Engineer: The target is an ArsC family protein: MRFFGLKTCDTCKKALKALDGQSFDAFDVRADGVNPTDLAAAHGQLGAALMNTRSTTWRGLDEAARDRDPLELLAEHPTLIKRPLIERDGVWTVGWTADVQKTVLEG

The starting minibinder is: SIIKIKIIILKIKNIILAIKLKYYMKKADEELRRLAKGGTKEERIRRIDYYDNIIDSISTKQANNISEIKKLKKILA

Predicted structure:
Amino acid sequence: MRFFGLKTCDTCKKALKALDGQSFDAFDVRADGVNPTDLAAAHGQLGAALMNTRSTTWRGLDEAARDRDPLELLAEHPTLIKRPLIERDGVWTVGWTADVQKTVLEG
Amino acid sequence: SIIKIKIIILKIKNIILAIKLKYYMKKADEELRRLAKGGTKEERIRRIDYYDNIIDSISTKQANNISEIKKLKKILA
Repeated sequence: MRFFGLKTCDTCKKALKALDGQSFDAFDVRADGVNPTDLAAAHGQLGAALMNTRSTTWRGLDEAARDRDPLELLAEHPTLIKRPLIERDGVWTVGWTADVQKTVLEG
Repeated sequence: SIIKIKIIILKIKNIILAIKLKYYMKKADEELRRLAKGGTKEERIRRIDYYDNIIDSISTKQANNISEIKKLKKILA
């Protein structure tokens, strides 16, 4: 299992606390980045759900930037990635809603 | 019916959350415009992360409420 988060993200801190005692690799989306292959795989499963269009970064983009290739935007602006981004056995999830918690913790 | 009342309460909670979301989005955008004129990169990052934590928390609550409404509607069906 791989966990992609941000140290300052409260939702990520809650998720890490819930995952305490499990074996996984943790990465920071700003410091470590997410490689293009992983972004493509996550976007292939999640589509538009991967992009945090409520984020301050998204709202700061002009209209031309928002129409760009999503994979290029996510790579260029890691804070557009919904957090936590979790990969388990090839299955990708974003966020930490009750439904996501059930999938990740019971998987 | 108790189930219908629960659905109404959840819808009202999401309206309140939407008002809070709009308020914090507006505050974040205003502050980031100010910081573009004179803020440091480090200060911008801290303020982006601060507001996005609030926005993400509101968004998670809204999503949980929507999922619960869907479950309750299936019980009524």

Analyst: Everything said here about structures and binding comes from computed predictions, not measurements.

Engineer: On the binder's second helix, Ile48 rests against target Thr56, and Ser59 hydrogen-bonds to target Arg54. What do I48Q and S59T do?

Analyst: The design scores above the start and becomes the incumbent. Gln48 keeps the Thr56 contact and adds a hydrogen bond, while Thr59 only grazes Arg54. Binder Asp56 and Gln62 lose their bonds to target Arg83 and Arg54. An amide may suit the threonine's hydroxyl, though either change could be responsible.

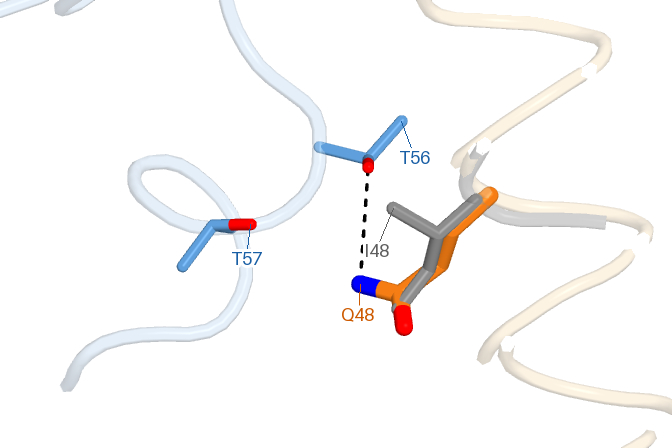
I48Q near target Thr56 and Thr57, with the old side chain gray, the new one orange and target residues blue. Only one of the repeated predictions is pictured each time, with dashes for its possible hydrogen bonds; some don't hold up in repeat predictions, and the text doesn't count them.

Engineer: What about L32H with I45D? Leu32, on the first helix, leans on target Thr56, and Ile45 brushes target Arg30.

Analyst: The calculation strongly disfavors them. His32 still meets Thr56 and Asp45 lies against Arg30, but binder Gln48 shifts its hydrogen bond from target Thr56 to Thr57. Disturbed packing around Thr56 may be the cost.

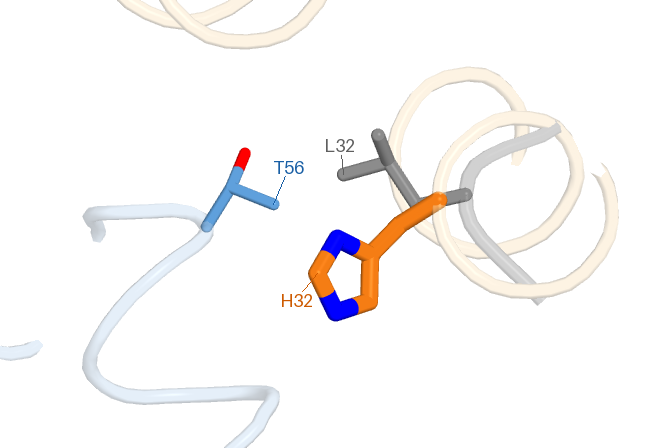
L32H beside target Thr56.

Engineer: Suppose we try L32F and D52Q. Like Leu32, binder Asp52 contacts target Thr56, hydrogen-bonding to its backbone and side chain while touching target Ser55.

Analyst: That is a far poorer predicted binder, with no reliable placement on the target. Both replacements are larger, so crowding at Thr56 is plausible.

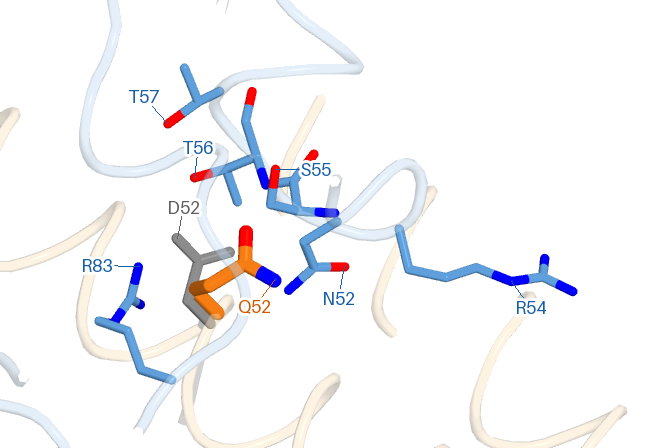
D52Q, overlaid on the incumbent's pose, among target Asn52, Arg54, Ser55, Thr56, Thr57 and Arg83.

Engineer: Binder Ile55 sits against target Arg54, and Lys71 forms a salt bridge with target Asp99, near target Lys102. How do I55W and K71R fare?

Analyst: The modelled interface deteriorates sharply. Trp55 touches target Arg54 and Thr56 and bonds to the Arg54 backbone, while Arg71 finds no stable partner. Binder Met25 loses target Arg59, and Gln48 loses its Thr56 hydrogen bond. The bulky ring may displace its neighbors.

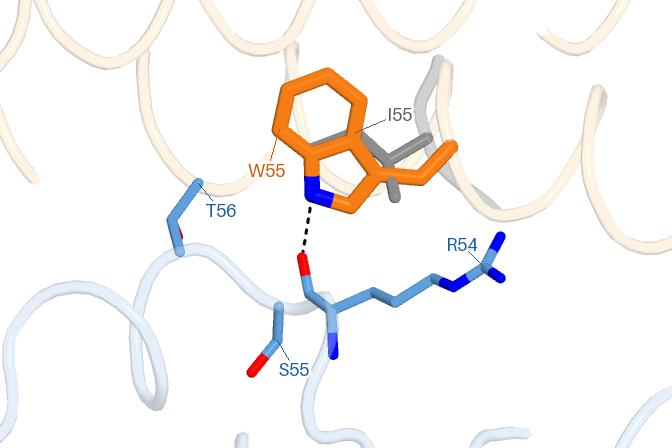
I55W with target Arg54, Ser55 and Thr56.

Engineer: And M25R with D29A? Binder Met25 lies against target Arg54 and Arg59, and Asp29 pairs with that Arg59.

Analyst: Together they are predicted to be very damaging. Arg25 bonds to the Arg54 backbone but brings positive charge close to both arginines, and Ala29 touches Arg59 without a salt bridge. Adding a base and removing an acid probably both clash with this positive patch.

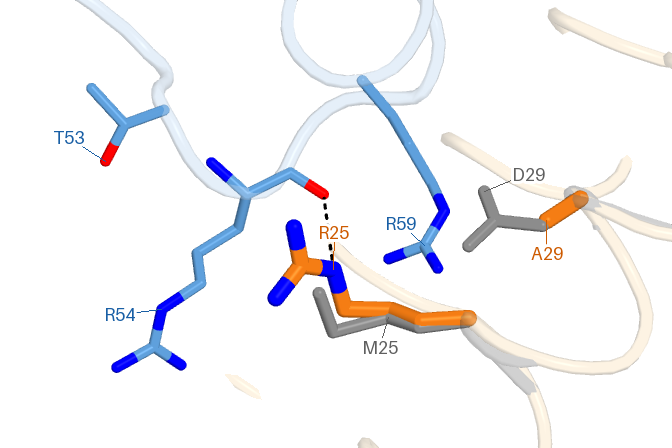
M25R and D29A near target Thr53, Arg54 and Arg59.

Engineer: Binder Asp49 hydrogen-bonds to target Thr8 and pairs with target Arg30, while Ala63 just reaches target Thr97. What comes of D49N and A63Y?

Analyst: This design scores far below the incumbent. Asn49 still touches Thr8 but makes neither bond. Tyr63 settles against target Thr97 and Asp99, and binder Lys71 loses its salt bridge. The missing charge at 49 is a likely cost, though the tyrosine may contribute.

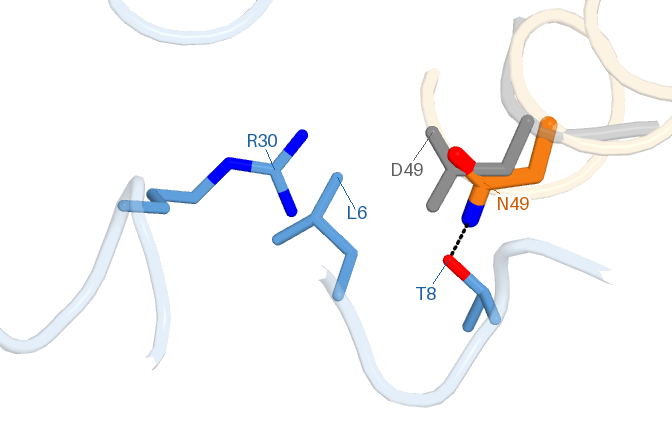
D49N with target Leu6, Thr8 and Arg30.

Engineer: Take M25S and Q62E. Binder Met25 touches target Arg54 and Arg59, and Gln62 currently has no lasting contact.

Analyst: The modelled interface improves, making this the incumbent. Ser25 touches only Arg59, Glu62 forms a salt bridge with Arg54, and binder Thr59 now rests on Arg54 too. Charge pairing is a reasonable explanation, although the smaller residue at 25 could also help.

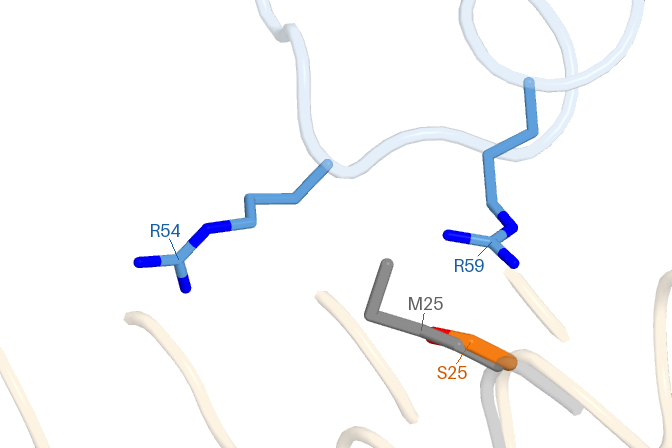
M25S beside target Arg54 and Arg59.

Engineer: How about N53Y with K71R? Binder Asn53 bonds to the backbone of target Thr8 and Asp10 and touches Cys9, while Lys71 pairs with target Asp99.

Analyst: They are heavily disfavored by the calculation. Tyr53 covers the same three residues and bonds to Asp10, but the backbone bonds vanish, and Arg71 has no steady partner. Binder Asp49 loses its bond to Thr8, binder Thr60 and Asn64 leave target Thr97, and Thr60 bonds to target Thr11. The ring may push the helix out of position.

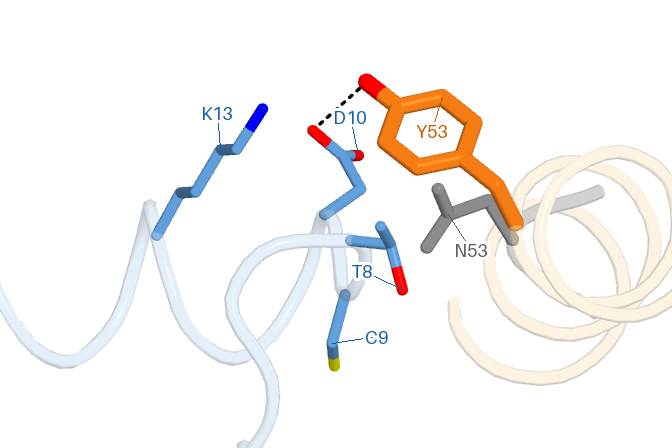
N53Y with target Thr8, Cys9, Asp10 and Lys13.

Engineer: Binder Ser25 touches target Arg59, and Asn64 meets target Thr97 and bonds to the Ala98 backbone. What happens with S25N and N64I?

Analyst: Predicted binding is much poorer. Asn25 keeps the Arg59 contact, but Ile64 makes no consistent contact. Binder Leu21, Asn53 and Thr60 also lose their packing on target Arg54, Cys9 and Thr97, respectively. Isoleucine's side chain cannot hydrogen-bond, which may loosen this end of the helix.

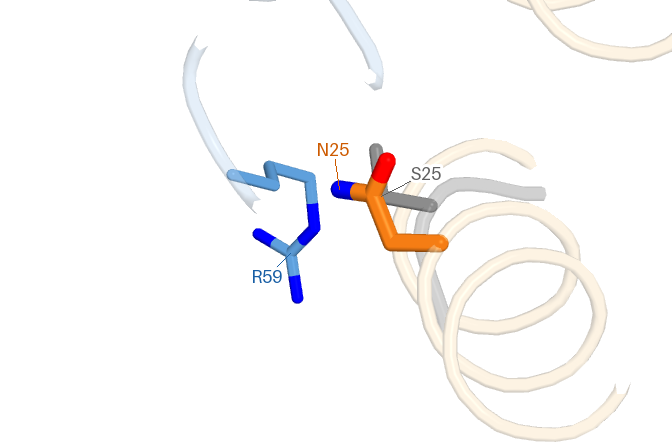
S25N beside target Arg59.

Engineer: What if those target partners, Arg59 for binder Ser25 and Asp99 for Lys71, meet S25A and K71N?

Analyst: The pair is predicted to be tolerated, scoring about level, so the incumbent stays. Ala25 still touches Arg59, and Asn71 has no stable contact. Apparently neither the serine hydroxyl nor the Lys71 salt bridge is essential. That points toward Trp55 and Tyr53 as the trouble in the K71R designs.

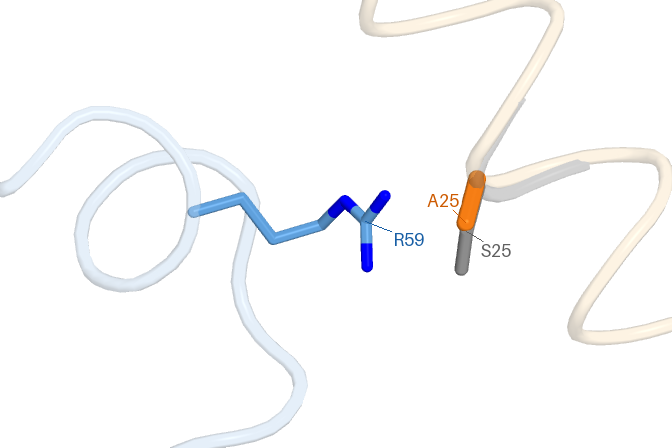
S25A beside target Arg59.

Engineer: Binder Gln48 and Asp52 both hydrogen-bond to target Thr56. How do Q48I and D52K turn out?

Analyst: They score far below the incumbent, and the binder has no dependable pose. The starting design docked with Ile48, so suspicion falls on Lys52, which is long, positive and unable to accept aspartate's hydrogen bonds.

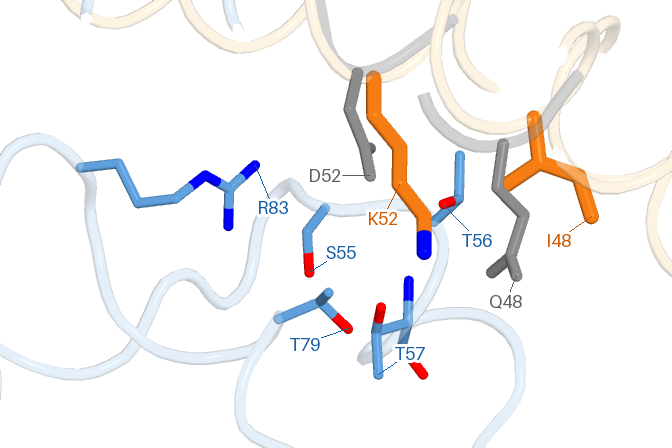
D52K and Q48I, overlaid on the incumbent's pose, with target Ser55, Thr56, Thr57, Thr79 and Arg83.

Engineer: Now pair D52K with D56H. Binder Asp52 holds target Ser55 and Thr56, while binder Asp56, in the incumbent, bonds to target Asn52 and pairs with Arg83.

Analyst: The calculation disfavors this by a wide margin and leaves the binding position uncertain. Two neighboring acids disappear from a helix facing a polar, arginine-rich surface, which probably removes its central attachment.

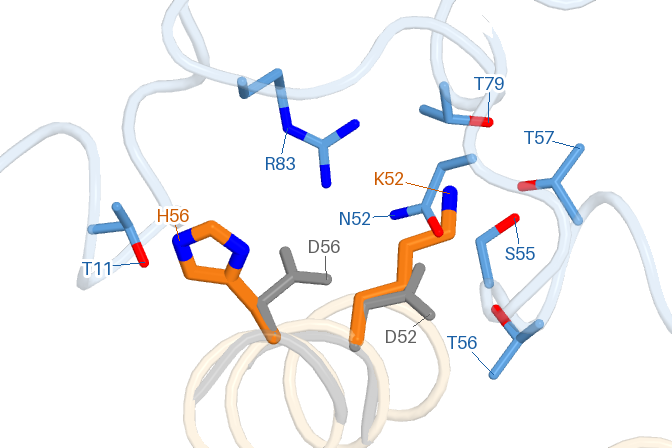
D52K and D56H, overlaid on the incumbent's pose, with target Thr11, Asn52, Ser55, Thr56, Thr57, Thr79 and Arg83.

Engineer: What about D52N and D56F, replacing those same binder aspartates that bond to target Thr56, Asn52 and Arg83?

Analyst: The result is a much poorer predicted binder, without a trustworthy pose. Asparagine keeps aspartate's size but drops its charge, and phenylalanine puts a nonpolar ring among polar partners. Either could be enough.

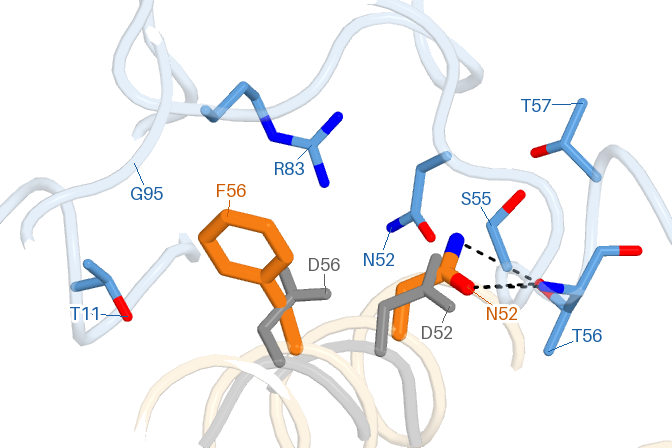
D52N and D56F with target Thr11, Asn52, Ser55, Thr56, Thr57, Arg83 and Gly95.

Engineer: Binder Glu30, on the first helix, and Arg44, on the second, make no steady contact with the target. What do E30K and R44F do?

Analyst: They are predicted to be advantageous, and the design becomes the incumbent. Neither new residue contacts the target consistently, so the contacts do not explain the gain.

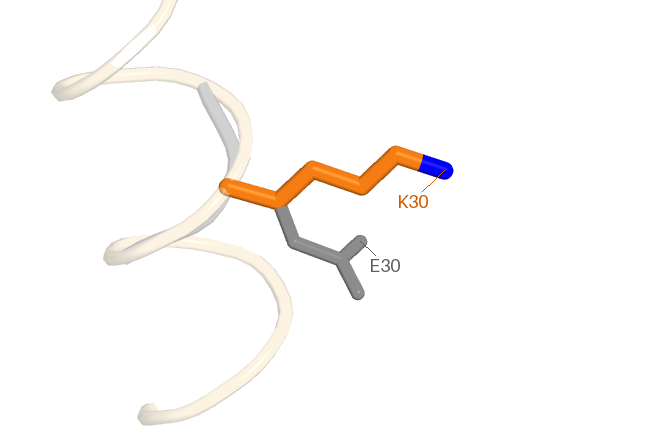
E30K, with no target residue close enough to be drawn.

Engineer: Binder Asp52 grips target Ser55 and Thr56, and Glu62 pairs with target Arg54. What follows from D52G and E62A?

Analyst: The modelled interface deteriorates badly, with no credible docking position. Both acids are gone, and glycine may also weaken the helix. Larger, similar-sized and smaller replacements at 52 have all gone with an uncertain pose, though always alongside another change.

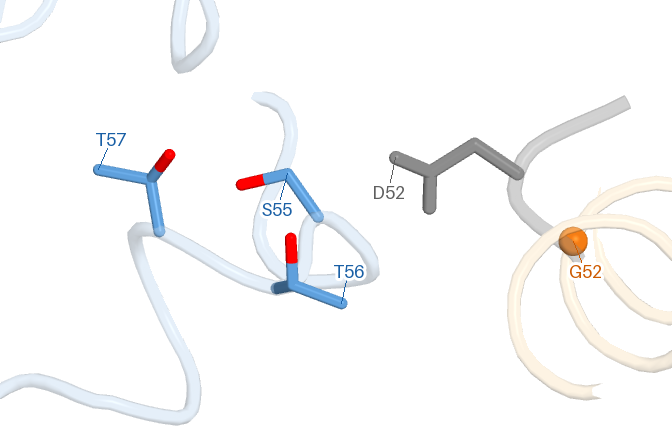
D52G near target Ser55, Thr56 and Thr57.

Engineer: And Q48E with E62Q? Binder Gln48 hydrogen-bonds to target Thr56, and Glu62 has its salt bridge to target Arg54.

Analyst: That scores far below the incumbent. Glu48 only skims target Thr56 and Thr57, Gln62 lacks a steady partner, and binder Asp56 loses its salt bridge to target Arg83. The binder's net charge is unchanged, so where the acid sits seems to matter.

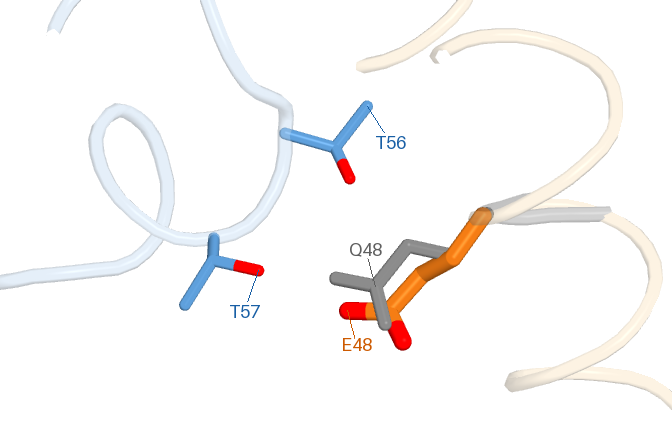
Q48E near target Thr56 and Thr57.

Engineer: Which design is best overall?

Analyst: The one carrying M25S, E30K, R44F, I48Q, S59T and Q62E. It is a far better predicted binder than the start, with a confidently modelled interface: SIIKIKIIILKIKNIILAIKLKYYSKKADKELRRLAKGGTKEEFIRRQDYYDNIIDSITTKEANNISEIKKLKKILA

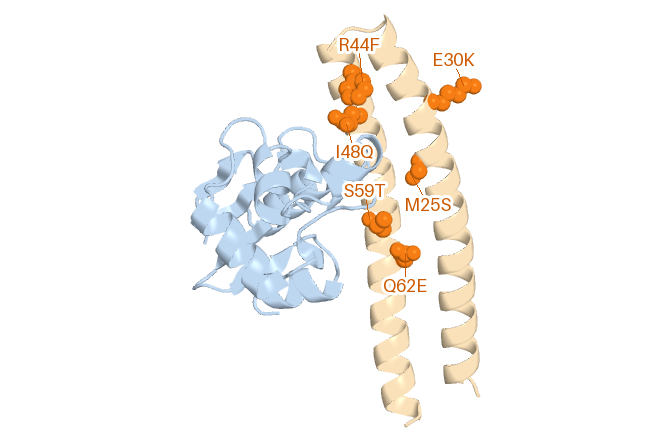
The whole final complex, with the target pale blue, the binder pale orange and side chains that differ from the start as orange spheres.

Engineer: What does this target want from a binder?

Analyst: The predictions favor acids facing its arginines: binder Asp29 at target Arg59, Asp49 at Arg30, Asp56 at Arg83 and Glu62 at Arg54. They favor keeping binder Asp52 at target Thr56, flanked by Gln48 and Leu32. Compact amides suit binder positions 53 and 64, which bond to the target backbone at Thr8, Asp10 and Ala98. Binder Leu21, Ile55 and Thr59 pack around target Arg54, serine or alanine serves at 25, and Lys71 appears dispensable.

Since changes come in pairs, individual blame is an inference. Still, the predictions favor avoiding replacement of Asp52, loss of the other interface acids, positive charge at 25, bulky rings at 53 or 55, and a nonpolar side chain at 64.